# Helical minibinder design against an Actinomycetes ester cyclase

The binder covers a stretch of β-sheet on an ester cyclase from Actinomycetes, together with the helices and loops beside it. Leucine, valine and isoleucine side chains lie across the strands, bordered by charged residues, many of them acidic. The 72-residue minibinder lays two helices against this surface. All structures and binding effects described here are inferred by computation, and none is measured.

Target sequence: MTNPKTIALASFRIIESGDEELAERIIAPEFVNDEADDDPDDTDRQLQGPAGFLATSRWLRSAFSELRFEHEHTLAEGDTVLAVTTMTGTHSGVFNSIQPTGIPIRHKQVHIFALADGRITRHRAVRDDLGLLLQLGWNPTGGHQDPRDHESTPPQ

Starting binder: GAGSEMSRIIEKRLKRYEELVKLLAPMMKNASKEDREIIIEILKMLLDSFPYYHSRELEALEDAIEDAEDDD

In silico complex, binder last:
Amino acid sequence: MTNPKTIALASFRIIESGDEELAERIIAPEFVNDEADDDPDDTDRQLQGPAGFLATSRWLRSAFSELRFEHEHTLAEGDTVLAVTTMTGTHSGVFNSIQPTGIPIRHKQVHIFALADGRITRHRAVRDDLGLLLQLGWNPTGGHQDPRDHESTPPQ
Amino acid sequence: GAGSEMSRIIEKRLKRYEELVKLLAPMMKNASKEDREIIIEILKMLLDSFPYYHSRELEALEDAIEDAEDDD
Repeated sequence: MTNPKTIALASFRIIESGDEELAERIIAPEFVNDEADDDPDDTDRQLQGPAGFLATSRWLRSAFSELRFEHEHTLAEGDTVLAVTTMTGTHSGVFNSIQPTGIPIRHKQVHIFALADGRITRHRAVRDDLGLLLQLGWNPTGGHQDPRDHESTPPQ
Repeated sequence: GAGSEMSRIIEKRLKRYEELVKLLAPMMKNASKEDREIIIEILKMLLDSFPYYHSRELEALEDAIEDAEDDD
């Protein structure tokens, strides 16, 4: 039986490459990605099971070329795994309505996986999304800038 | 519009910070020295990316870290 840390870390290979065989092996049929409602119109990412996981892969690879996850730390407690990662890639496609900038990005993230029977059943994440938007030129006072840390909405 | 998008991003970020801190606190209770260092690095990452974040859960986790260091 493969340990939970190894399974959780292997899931990033699916995101990087769209590996369907690996997804069928380690993503549970009942899998839910709590982060999939980031875009409520993207119903493919909200699909249960490996299909939803693979849709997330296609979405990220459409926005970032040379997509990779660098793993710094992994913690496990029972059937929960926390993976500290940096997502890297080149902003070569549209991401959250931002046109491609060609900027190489580094996006700090902590991923929270639940596992059962050697397969991933749930995913949540904490990401430095404001930092990413700032790297991409989002400006809080003039369009693509972040206007505030957490209290207000930006003007357009 | 874009104003709704930013508000939603901030609210979700706060929810996930709270969820992560709630997961880390019980891990500190039984953490090895190595795992304590990883938990501290996660907290540094969170506070570097969102330095104004504050919650009772964060205070409890910081207290647990201090208590563990005193027992070493």

Each variant adds one substitution to the current lead and is compared with it. The starting binder is the first lead.

## 1. Alanine in place of Leu20

Binder Leu20, in the first helix, rests against target Leu82, Val110 and Val126. With alanine here, predicted affinity falls. Ala20 only grazes target Ile112, the binder shifts, and its Leu23 loses hold of Ile112, although its Leu46 reaches target Val110. A methyl group is probably too small to cover this hydrophobic patch.

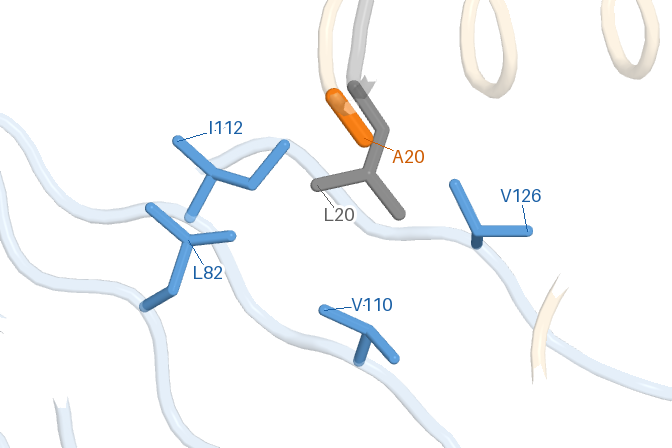
Alanine (orange) in place of binder Leu20 (gray), with target Leu82, Val110, Ile112 and Val126 (blue). Throughout, dashed lines are the polar contacts of just the one model drawn; the text follows the consensus of the predictions, so the two can differ.

## 2. Phenylalanine in place of Arg16

Binder Arg16, a turn earlier, forms a salt bridge with target Glu35, hydrogen-bonds to the Asp34 backbone and lies against Arg124 and Val126. Phenylalanine is predicted to diminish binding. The ring meets target Ile112 and Arg124 through Val126, but the polar bonds disappear. The binder also moves, separating its Leu20 from target Leu82 and breaking its Lys12 salt bridges to target Glu35 and Asp38. A rigid, nonpolar ring may fit this polar border poorly.

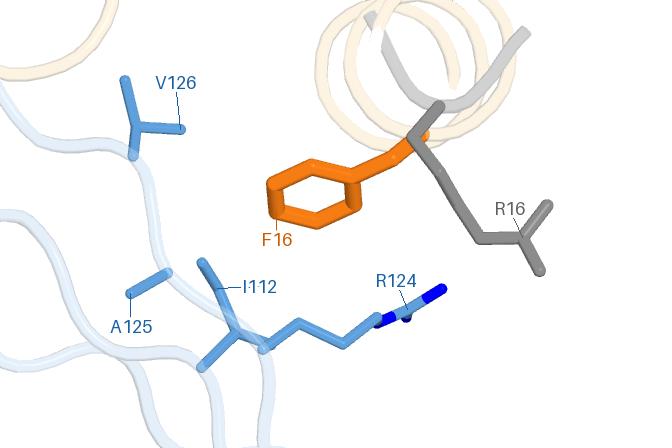
Phenylalanine in place of binder Arg16 near target Ile112, Arg124, Ala125 and Val126, with the old binder overlaid on the new pose.

## 3. Asparagine in place of Leu23

Binder Leu23, in the first helix, contacts target Ile112. Predicted affinity drops with asparagine, which merely brushes target Thr80, Ile112 and Arg124. Its polar amide is likely a poor substitute for leucine against a hydrocarbon side chain.

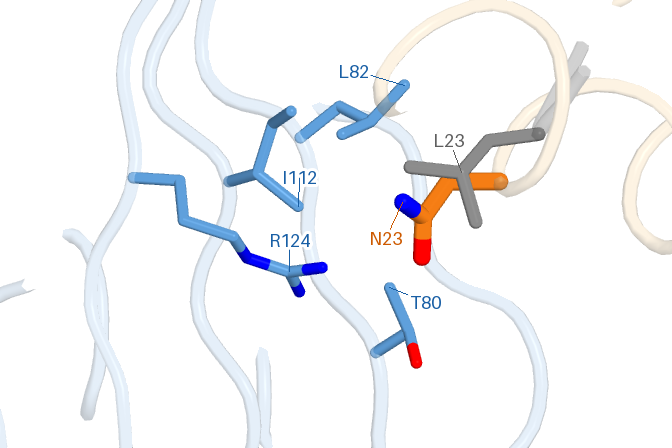
Asparagine in place of binder Leu23, with target Thr80, Leu82, Ile112 and Arg124.

## 4. Proline in place of Leu23

Proline replaces the same binder leucine, the partner of target Ile112. Predicted affinity falls sharply, and the model cannot place the binder reliably, so no new contacts can be described. Proline lacks a backbone NH and probably disrupts the helix, on top of removing the leucine side chain.

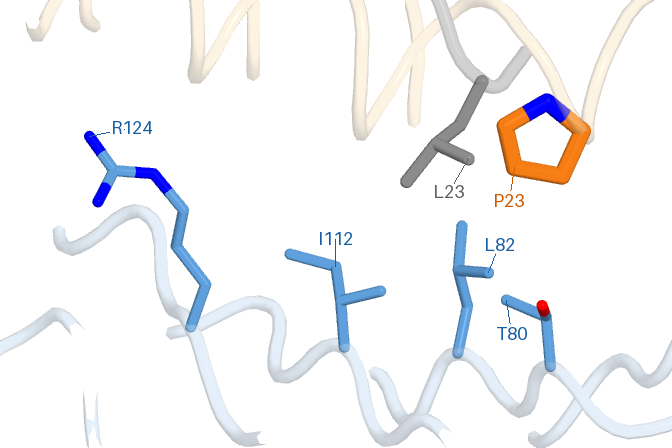
Proline in place of binder Leu23, with target Thr80, Leu82, Ile112 and Arg124.

## 5. Phenylalanine in place of Met27

Farther along the first helix, binder Met27 lies against target Leu75, Glu77 and Leu82. This substitution is predicted to diminish binding. The ring keeps those partners and adds target Ala76 and Thr80, but the binder shifts, losing contacts from its Lys12 to target Glu35 and its Arg16 to target Arg124. Flexible methionine may fit here without displacing the rest of the helix.

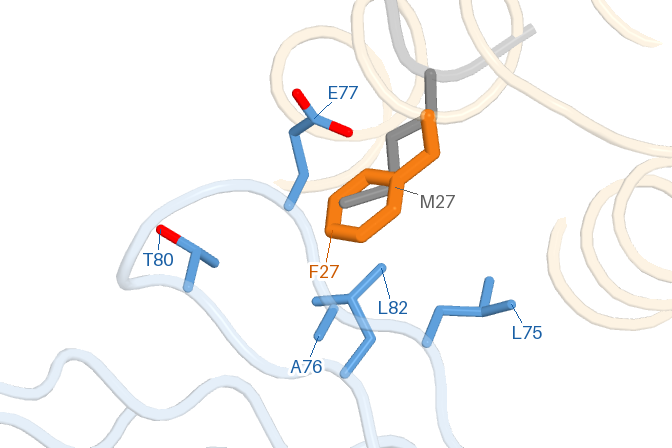
Phenylalanine in place of binder Met27, with target Leu75, Ala76, Glu77, Thr80 and Leu82.

## 6. Phenylalanine in place of Met45

Binder Met45, in the second helix, touches target Val84 and Val110. Predicted affinity rises, and this variant becomes the current lead. Phe45 leaves Val84 but keeps Val110 and extends to target Lys108, Val126, Arg127 and Asp128. The broad ring probably covers more of the sheet, outweighing a lost salt bridge between binder Lys12 and target Asp38.

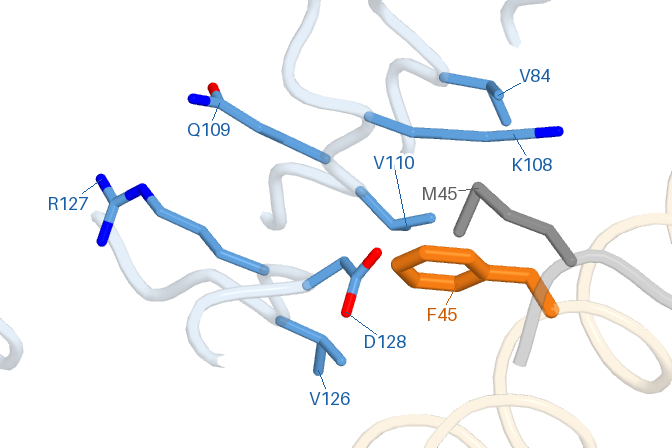
Phenylalanine in place of binder Met45, with target Val84, Lys108, Gln109, Val110 and Val126 through Asp128.

## 7. Asparagine in place of Arg13

Binder Arg13, in the first helix, pairs with target Asp128 in the starting design but has no consistent partner in the current lead. Asparagine is predicted to boost binding and is carried forward alongside Phe45. It hydrogen-bonds to the backbone of target Arg127 and Asp129 and to the Asp129 side chain. Binder Met6 and Ile9 gain contact with target Leu130, and binder Glu5 with Trp138, while binder Arg8, Lys12 and Tyr17 lose contacts. The short amide likely anchors the helix more precisely than a mobile arginine.

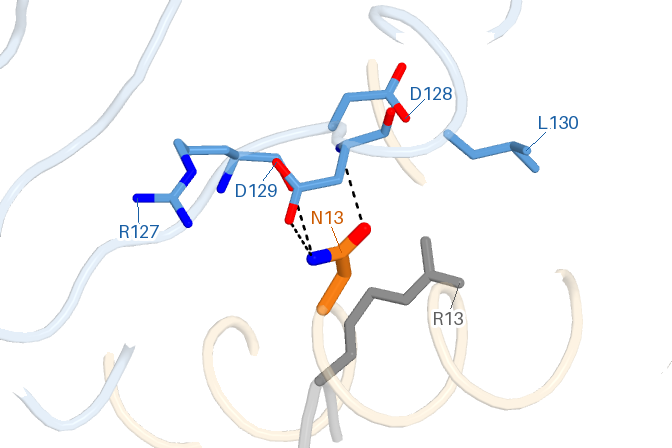
Asparagine in place of binder Arg13, with target Arg127 through Leu130.

## 8. Phenylalanine in place of Ser49

Binder Ser49, late in the second helix, makes only glancing contact with target Asp128. Here predicted affinity falls. The ring reaches target Arg127 and Asp128, but binder Asn13 loses its bond to the target Asp129 side chain, and binder Phe45 and Phe50 leave target Val126. The added bulk seems to crowd out more useful interactions.

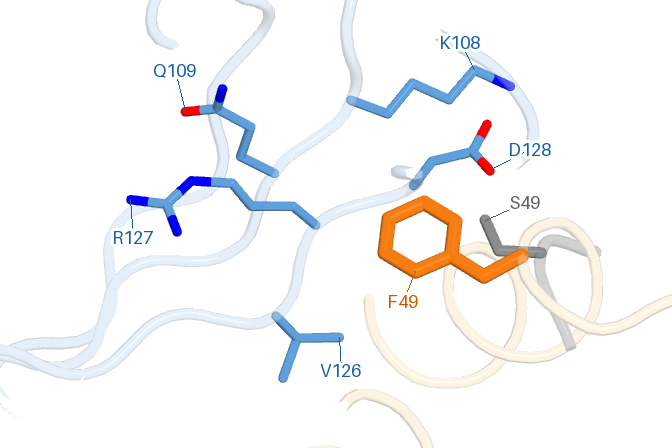
Phenylalanine in place of binder Ser49, with target Lys108, Gln109 and Val126 through Asp128.

## 9. Arginine in place of Glu5

Binder Glu5, in the N-terminal loop, leans on target Trp138. Reversing its charge leaves predicted affinity about the same, and the lead keeps glutamate. Arg5 forms a salt bridge with target Asp39. Binder Met6 gains target Leu133, but both it and binder Ile9 lose target Leu130. These gains and losses may cancel.

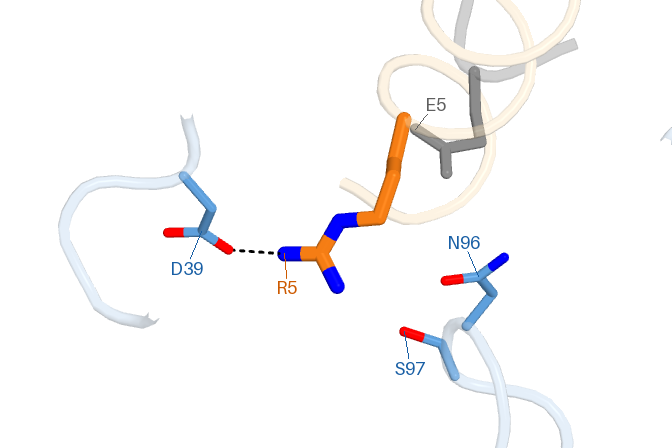
Arginine in place of binder Glu5 near target Asp39, Asn96 and Ser97, with the old binder overlaid on the new pose.

## 10. Leucine in place of Glu19

Binder Glu19, in the first helix, forms a salt bridge with target Arg124. Leucine is predicted to diminish binding. It touches target Ile112 and Arg124 but cannot pair with the charge, and contacts also loosen at binder Met6, Ile9 and Asn13. The salt bridge may help hold the whole helix in position.

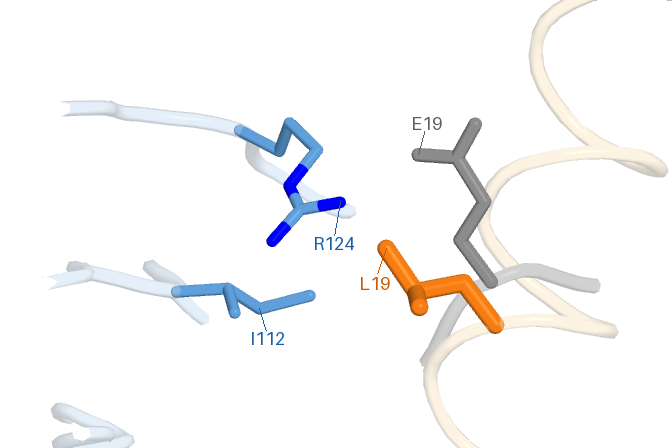
Leucine in place of binder Glu19, with target Ile112 and Arg124.

## 11. Methionine in place of Leu24

Binder Leu24, also in the first helix, sits against target Leu82. Predicted affinity holds roughly steady, so leucine stays. Met24 keeps the same partner, while binder Met27 gains target Leu75 and binder Phe45 loses target Gln109 and Val126. Either aliphatic side chain appears adequate here.

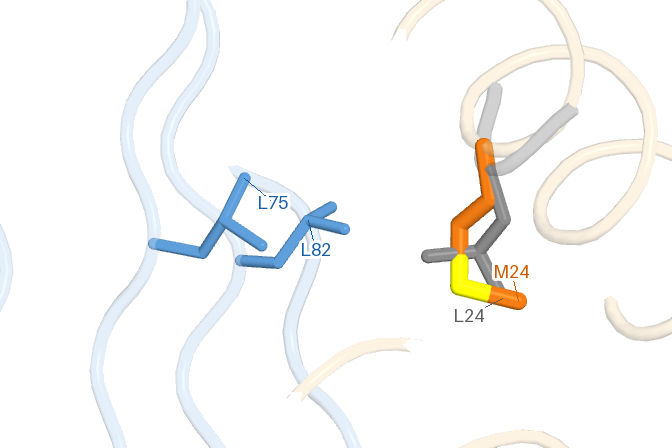
Methionine in place of binder Leu24, with target Leu75 and Leu82.

## 12. Tyrosine in place of Phe50

Binder Phe50, in the loop after the second helix, contacts target Val126 and Asp128. Adding a hydroxyl lowers predicted affinity. Tyr50 only skims Asp128 and leaves Val126, and binder Phe45 loses target Gln109 and Val126. The polar tip probably keeps the ring from settling against the valine.

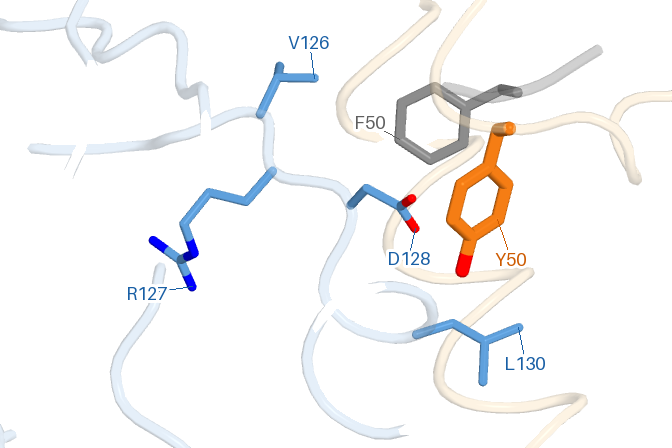
Tyrosine in place of binder Phe50, with target Val126, Arg127, Asp128 and Leu130.

## 13. Methionine in place of Ser4

Binder Ser4, in the N-terminal loop, has no lasting contact with the target. Methionine is predicted to boost binding and joins Asn13 and Phe45 in the current lead. Met4 has no regular partner either. Elsewhere, binder Met27 gains target Leu75 and binder Glu5 loses target Trp138. These contacts do not explain the improvement.

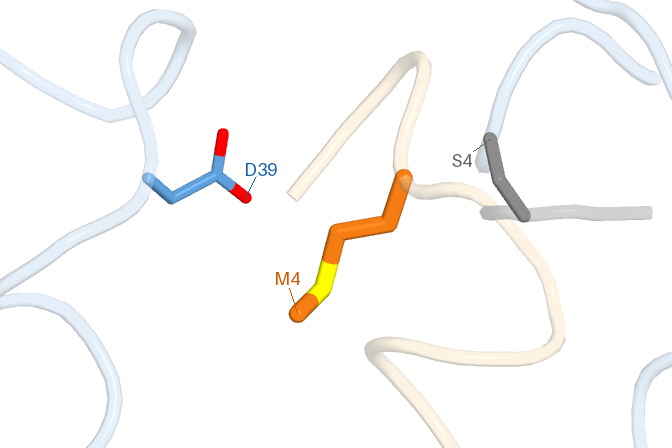
Methionine in place of binder Ser4 near target Asp39, with the old binder overlaid on the new pose.

## 14. Tyrosine in place of Phe50, with Met4 present

In the current lead, binder Phe50 rests on target Val126. Predicted affinity falls with tyrosine on this background too. Tyr50 now hydrogen-bonds to the backbone of target Arg127, and binder Leu46 reaches target Val126. Both tyrosine variants give up the ring's own contact with Val126, which suggests that it is worth more than the new hydrogen bond.

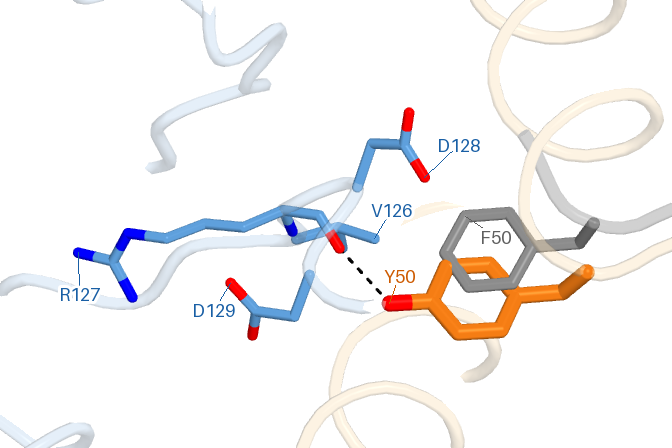
Tyrosine in place of binder Phe50, with target Val126 through Asp129.

## 15. Methionine in place of Ile9

Binder Ile9, early in the first helix, lies against target Asp129. The substitution is predicted to diminish binding. Met9 retains that contact and binder Glu5 gains target Asn96, but binder Met6 loses target Leu130 and binder Lys12 no longer rests against target Glu35. Compact, branched isoleucine may seat this end of the helix better.

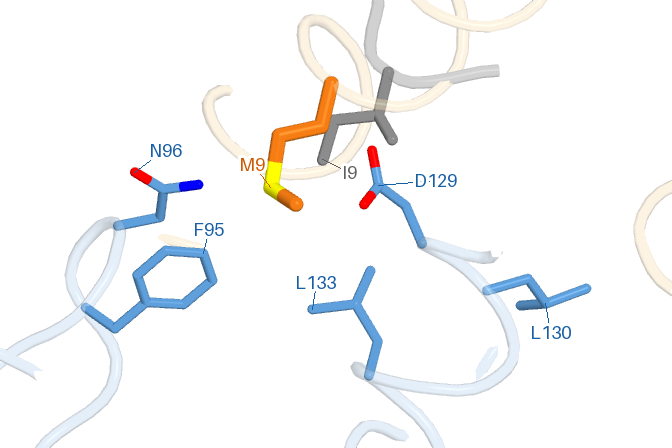
Methionine in place of binder Ile9, with target Phe95, Asn96, Asp129, Leu130 and Leu133.

## 16. Asparagine in place of Arg16

Binder Arg16 still bonds to target Glu35 and the Asp34 backbone, and runs along target Arg124 through Val126. Predicted affinity is essentially unchanged with asparagine, and the lead keeps arginine. Asn16 touches target Arg124 and Ala125 and hydrogen-bonds to the Ala125 backbone. The salt bridge thus appears replaceable. Together with the phenylalanine variant, made on an earlier lead, this suggests that the position needs hydrogen bonding more than charge.

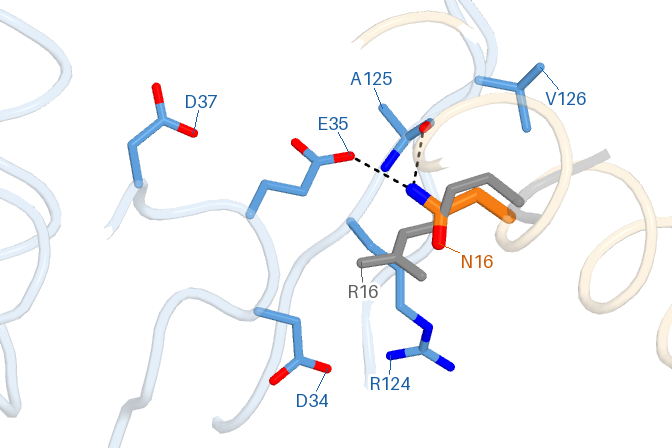
Asparagine in place of binder Arg16, with target Asp34, Glu35, Asp37 and Arg124 through Val126.

## The best design

The best design is variant 13, with methionine in place of Ser4, asparagine in place of Arg13 and phenylalanine in place of Met45. Its predicted affinity is far above that of the starting binder, and its interface is modelled with confidence.

Final binder: GAGMEMSRIIEKNLKRYEELVKLLAPMMKNASKEDREIIIEILKFLLDSFPYYHSRELEALEDAIEDAEDDD

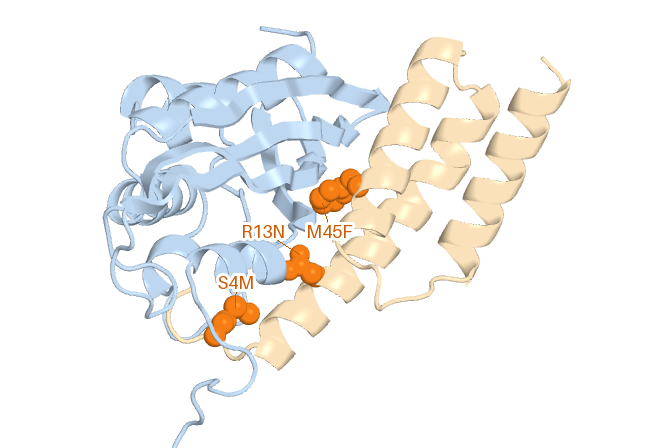
The whole final complex, with the target in pale blue, the binder in pale orange and the side chains that differ from the start as orange spheres.

## What this target wants from a binder

The predictions favor hydrophobic coverage of target Leu82, Val110, Ile112 and Val126. On the binder, that means leucine at 20 and 23, leucine or methionine at 24, flexible methionine at 27, and phenylalanine at 45 and 50. Binder Met6, Asp35, Ile38 and Ile42 extend the modelled interface, but no variant tests them.

Along the border, the predictions favor well-placed polar groups: binder Asn13 for target Arg127 and Asp129, binder Glu19 for target Arg124, and arginine or asparagine at binder position 16. Isoleucine is preferred to methionine at binder position 9, and methionine to serine at 4, the latter without a clear structural reason.

The binder changes to avoid are proline at 23 above all, then alanine at 20, asparagine at 23, leucine at 19, tyrosine at 50 and phenylalanine at 16, 27 or 49. A larger side chain can gain local contacts while disturbing others, so each substitution is best judged across the whole predicted interface.